Student: Which surface of the target, a Rid family detoxifying hydrolase from Staphylococcus aureus, does this 65-residue minibinder cover?

The target is: HATVVNGMVYTSGQIPLNVDGHIVRAAALEQSSPVLDNLKVLLEDPGYALISVAIASIFIKDMNEFQKINEVYGLYFNDHKPARSCVEVARLPKDVTVEIELVSKIKEL

The starting binder is: QVSLTVEAIEADGVRAVFDDDGAESEEEQQWILSEHRARFRARGYDAEFVRDDDGNARLARLRRQ

In silico complex, binder last:
């Protein structure tokens, strides 16, 4: 799920899975929150937080849905905005609409 | 407030957006670009970046491999 290298956390691509490991069967807007929630939990496990994220890589099925996905994304990255890319791809795992990867620095208090 | 004002680049039917509010240092910016380039490459694309007058990176080209 995540690898720590030289004080950086690299997450694997997260897709809209619920706590039972099942895909949230919904459209792009509804799939975005579970992805970001999964990423937040994944970072918190080694003591990180979204505020320490340096890079966000977003992969979407349909760029026409970008505005909807972006609205949800902005709820999580409202003050701190990592460098971000978003790429429209032909197919995502399990035919989901959105997949997100993050790279985070070690949080320093 | 993530904006859609950054225009997507389209090449070979692929659309992409890149946003960067600036790195804290030139070294950090090069690392950020290197990481993004690697992630595009993993998805089958070669990405090229340029700097604007403020030193921010912009996605200049995207080519399918």
């Amino acid at each position: 799920h995540a690898t720590v290298v030289n004080g950086m956390v690299y997450t694997s691509g997260q897709i809209p899975l619920n706590v039972d490991g099942h895909i949230v069967r919904a459209a792009a807007l509804e799939q975005s929150s579970p992805v970001l929630d999964n990423l937040k939990v994944l970072l918190e496990d080694p003591g990180y937080a979204l505020i320490s994220v340096a890079i966000a890589s977003i992969f979407i099925k349909d760029m026409n849905e970008f505005q909807k996905i972006n609205e949800v994304y902005g709820l999580y990255f409202n003050d701190h905005k990592p460098a971000r890319s978003c790429v429209e791809v032909a197919r995502l795992p399990k035919d989901v609409t959105v997949e997100i990867e993050l790279v985070s620095k070690i949080k320093e208090l | 407030q993530v904006s859609l004002t950054v225009e997507a680049i389209e090449a070979d039917g692929v659309r992409a957006v890149f946003d960067d509010d600036g790195a804290e240092s030139e070294e950090e910016q090069q690392w950020i670009l290197s990481e993004h380039r690697a992630r595009f490459r993993a998805r089958g694309y070669d990405a090229e970046f340029v700097r604007d007058d403020d030193g921010n990176a912009r996605l200049a080209r995207l080519r399918r491999q």

Tutor: It covers a sheet's edge and face. The binder's second strand pairs with target R84, C86 and E88, while its helix lies across target I55, F59, S85 and V87. All structures and binding effects here are model predictions, not experimental findings.

Student: Take V to I at position 14 with D to G at position 21. Does this variant weaken or strengthen the association?

Tutor: It is predicted to weaken it greatly, leaving no reliable pose. Binder V14 only grazes target V87 and E88, and D21 grazes target K81, so the contacts don't explain the loss.

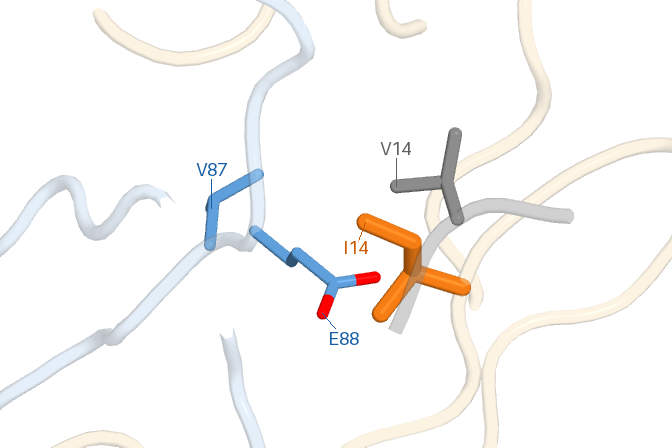
V to I at position 14, overlaid on the earlier pose near target V87 and E88, with the old side chain gray, the new orange and target residues blue. Here and below, any dashes link polar atoms that lie close in one sampled model; the text follows the consensus of the predictions, so the two can differ.

Student: Do F to P at position 18 and H to L at position 36 cost us any binding?

Tutor: Yes, the predicted loss is large, with no dependable pose. Binder F18 and H36 both rest on target S85, and H36 hydrogen-bonds to it. Leucine cannot make that bond, and proline may distort the pairing strand.

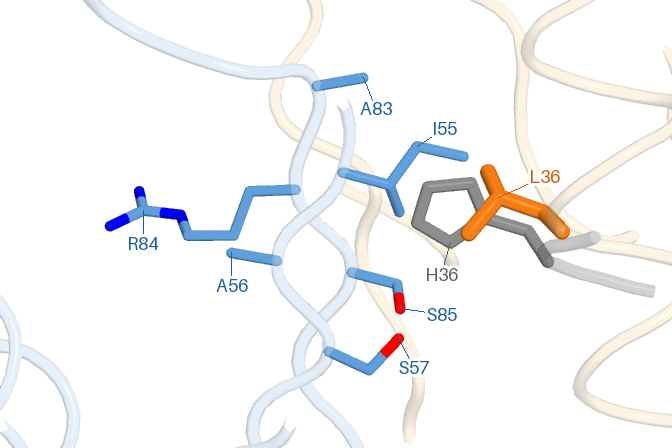
H to L at position 36, with target I55, A83, R84 and S85.

Student: Explain briefly how V to Y at position 17 and E to D at position 35 change binding.

Tutor: They sharply erode modelled binding, and the placement becomes uncertain. Binder V17 sits against target M63, where tyrosine may be too bulky. Aspartate may be too short to keep E35's hydrogen bond to target Y10.

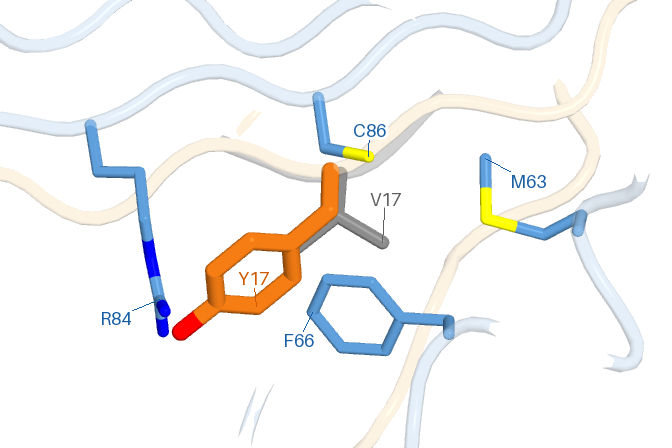
V to Y at position 17, with target M63, F66, R84 and C86.

Student: What happens to affinity with E to K at position 35 and F to M at position 40?

Tutor: Predicted affinity falls steeply, with no trustworthy pose. Lysine reverses the charge beside target Y10, and methionine removes the ring lying on target S85 and V87. Either could be responsible.

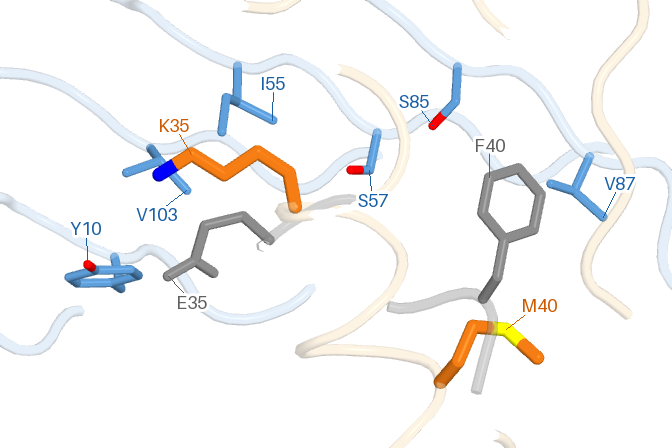
E to K at position 35 and F to M at position 40, overlaid on the earlier pose near target Y10, I55, S85 and V87.

Student: Do R to H at position 15, I to Q at position 32 and E to S at position 35 favour binding?

Tutor: They strongly disfavour it in the model, which finds no convincing placement. In the parent sequence, R15 forms salt bridges with target D62 and E88, and I32 covers nonpolar target I55 and A83. Every variant replacing E35 fares badly, though none changes it alone.

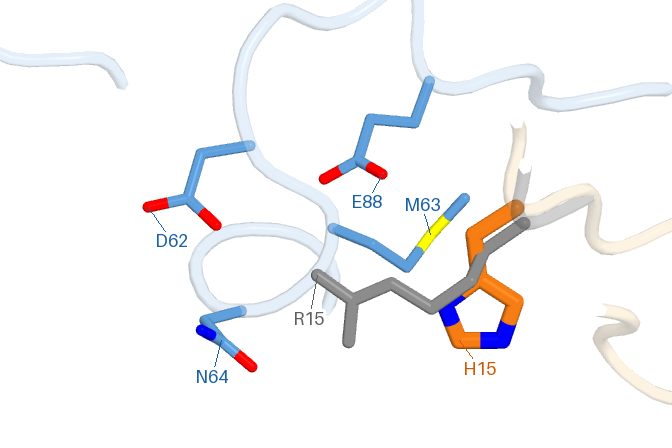
R to H at position 15, with target D62, M63, N64 and E88.

Student: Do D to R at position 20, I to V at position 32 and F to Y at position 40 weaken or strengthen the association?

Tutor: They are predicted to weaken it. Binder Y40 adds contact with target F59 and a hydrogen bond to target S85. However, R20 and the shorter V32 both lose target A83, which may outweigh that gain.

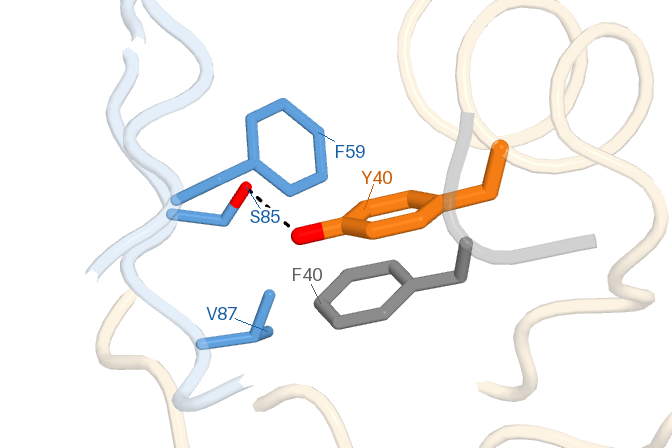
F to Y at position 40, with target F59, S85 and V87.

Student: Is there a cost to R to W at position 15 with I to M at position 32?

Tutor: Yes, predicted binding drops, and the pose is doubtful. Tryptophan brings no charge to target D62 and E88, and flexible methionine may fit target I55 less snugly than isoleucine.

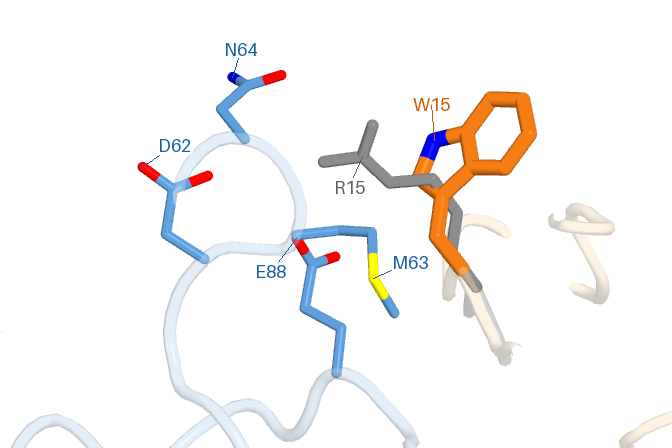
R to W at position 15, with target D62, M63, N64 and E88.

Student: How do S to L at position 3, D to E at position 19 and R to W at position 43 change binding?

Tutor: They erode computed binding, with no clear pose. Binder S3 hardly meets the target, but D19 forms a salt bridge with target R84, and R43 with target E99 and E101. Glutamate keeps its charge and tryptophan does not, so I suspect position 43.

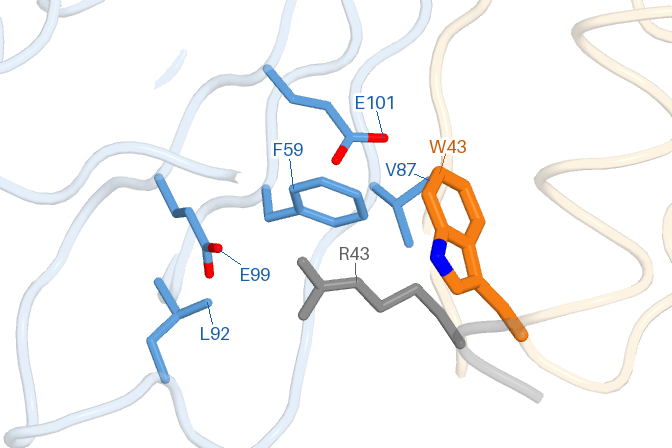
R to W at position 43, with target F59, E99 and E101.

Student: What happens to affinity with V to R at position 2 and F to L at position 40?

Tutor: Predicted affinity rises, and this becomes the parent sequence. Binder R2 gives up valine's contact with target R84. L40 meets target F59 instead of S85 and V87, while binder L62 picks up V87. Leucine may fit this nonpolar patch better, but its effect isn't isolated.

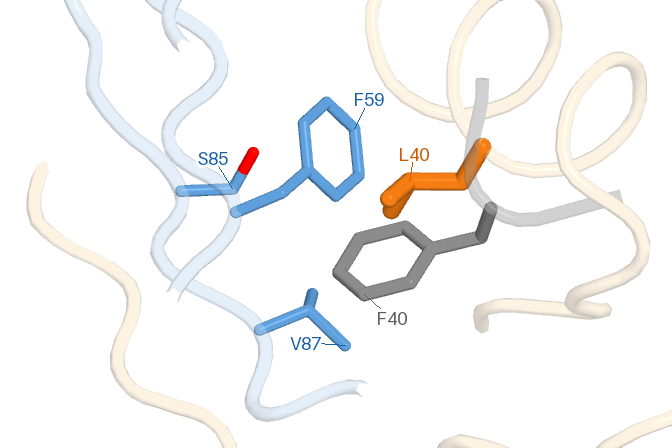
F to L at position 40, with target F59, S85 and V87.

Student: Comment on whether R to K at position 15 with W to D at position 31 favours binding.

Tutor: It does neither appreciably in the prediction, so the parent sequence stays. Binder K15 keeps the backbone bond to target E88 but loses both salt bridges. D31 abandons tryptophan's broad patch around target M8, I55 and V103. The contacts don't explain this tolerance.

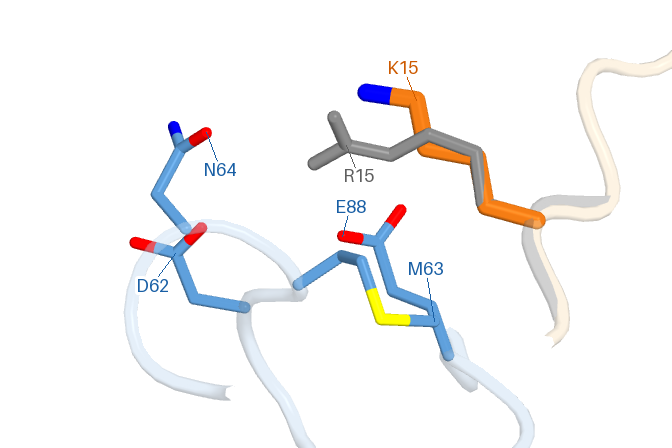
R to K at position 15, with target D62, M63, N64 and E88.

Student: Do R to A at position 15 and L to V at position 40 weaken or strengthen the association?

Tutor: The model has them weakening it. Binder A15 loses the salt bridges and the packing against target E88, while V40 scarcely reaches target F59. Since the lysine variant manages without those bridges, lost side-chain reach seems the likelier cause.

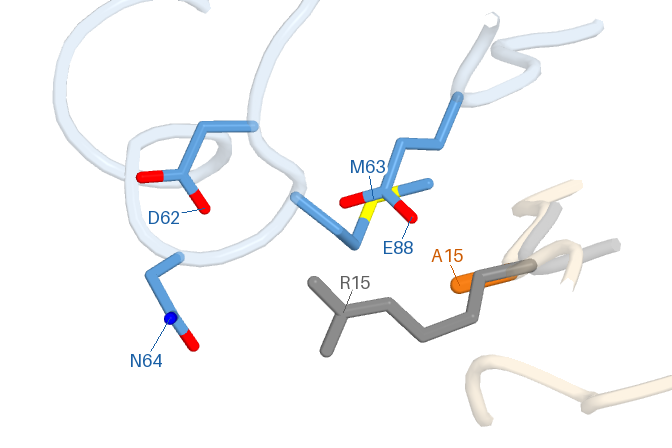
R to A at position 15, with target D62, M63, N64 and E88.

Student: Do E to D at position 28 and R to L at position 43 cost us anything?

Tutor: Yes, much of the predicted binding, and no credible pose remains. Aspartate shortens binder E28's reach toward its salt-bridge partner, target K105. Leucine leaves target E99 and E101 without R43's charge, as tryptophan does.

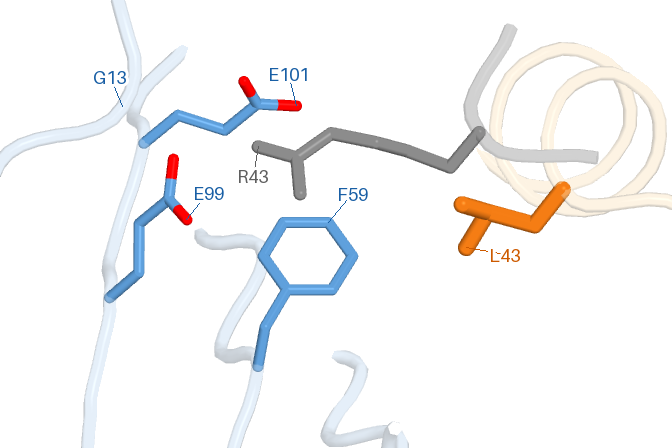
R to L at position 43, with target F59, E99 and E101.

Student: Explain how A to I at position 8, A to V at position 11 and H to F at position 36 change binding.

Tutor: They boost predicted binding, and all three enter the parent sequence. Binder I8 reaches target M63 and F66, which alanine does not, while V11 stays off the target. F36 gives up the hydrogen bond to target S85 but packs against it, along with I55, A83 and R84. Added nonpolar contact plausibly helps, and that bond appears dispensable.

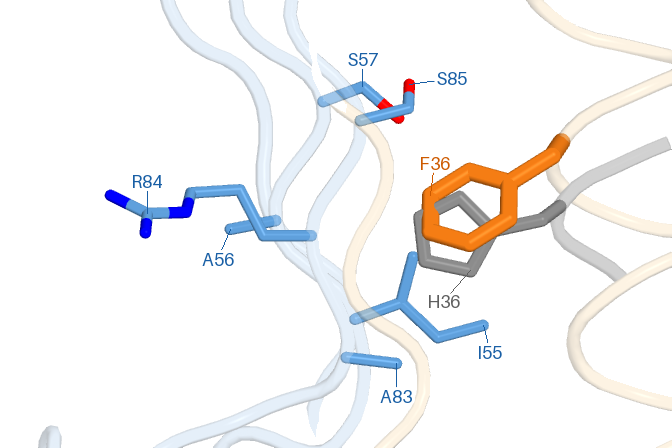
H to F at position 36, with target I55, A83, R84 and S85.

Student: What happens to affinity with D to L at position 20 and G to A at position 22?

Tutor: Computed affinity rises, and both carry forward. Binder L20 makes no lasting contact, but A22's methyl group settles against target P82 and A83, and may also stiffen the loop. Elsewhere, binder Y45 gains a hydrogen bond to the backbone of target A90.

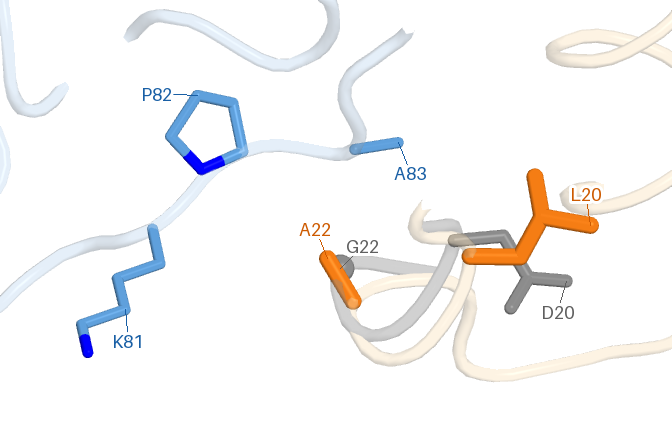
G to A at position 22 and D to L at position 20, with target K81, P82 and A83.

Student: Do A to V at position 16 and R to F at position 39 favour or disfavour binding?

Tutor: They are expected to disfavour it. Binder V16 touches target V87 just as alanine does. F39 adds contact with target F59 but forfeits the salt bridge to target E101, and binder Y45 loses its hydrogen bond. The extra packing apparently doesn't compensate.

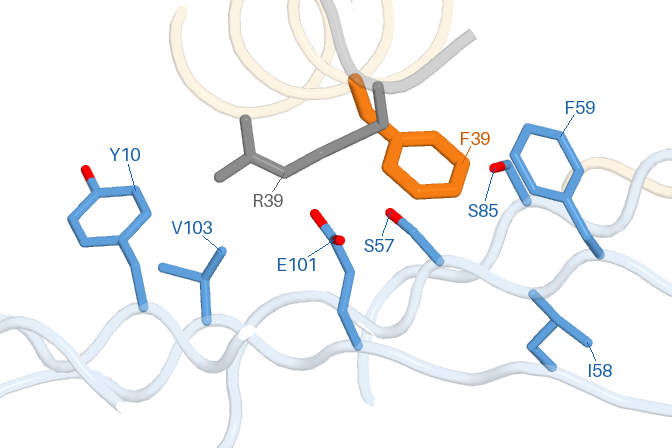
R to F at position 39, with target S57, F59 and E101.

Student: Do I to R at position 8 and D to S at position 19 weaken or strengthen the association?

Tutor: They weaken the modelled association. Binder R8 keeps target M63 but loses F66, suggesting that this greasy spot prefers isoleucine. S19 retains the backbone bond to target R84, though binder A22 slips off target A83.

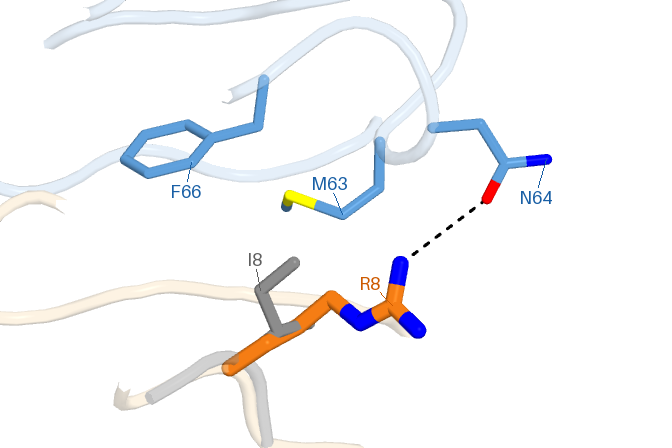
I to R at position 8, with target M63, N64 and F66.

Student: Which design is best overall?

Tutor: The one carrying R2, I8, V11, L20, A22, F36 and L40. It is predicted to bind far better than the start, with a confidently modelled interface.

Its sequence is: QRSLTVEIIEVDGVRAVFDLDAAESEEEQQWILSEFRARLRARGYDAEFVRDDDGNARLARLRRQ

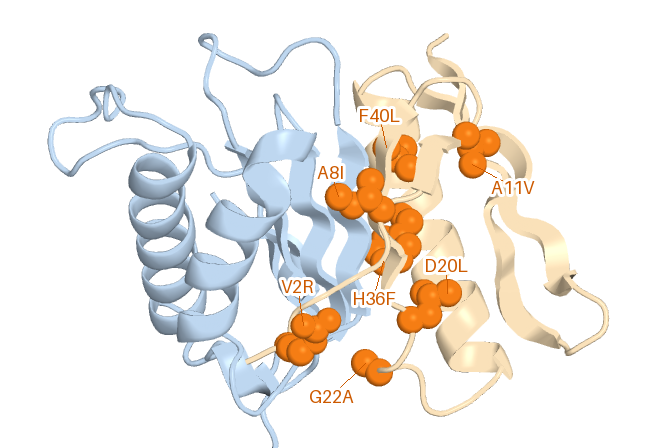
The final complex, with the target pale blue, the binder pale orange and side chains that differ from the start as orange spheres.

Student: What does this target want from a binder?

Tutor: The predictions favour backbone pairing from binder positions 15, 17 and 19 to target E88, C86 and R84, with a long, positive side chain at 15. They favour nonpolar packing: I8 on target M63 and F66, A22 on target P82 and A83, I32 and F36 on target I55, and L40 on target F59 and V87. Arginines at binder positions 39 and 43 suit target E101 and E99.

They argue against proline in the pairing strand, charge at position 8, shorter side chains at 32 or 40, and replacing binder E35, R39 or R43. Because substitutions always come in groups here, each preference remains an inference.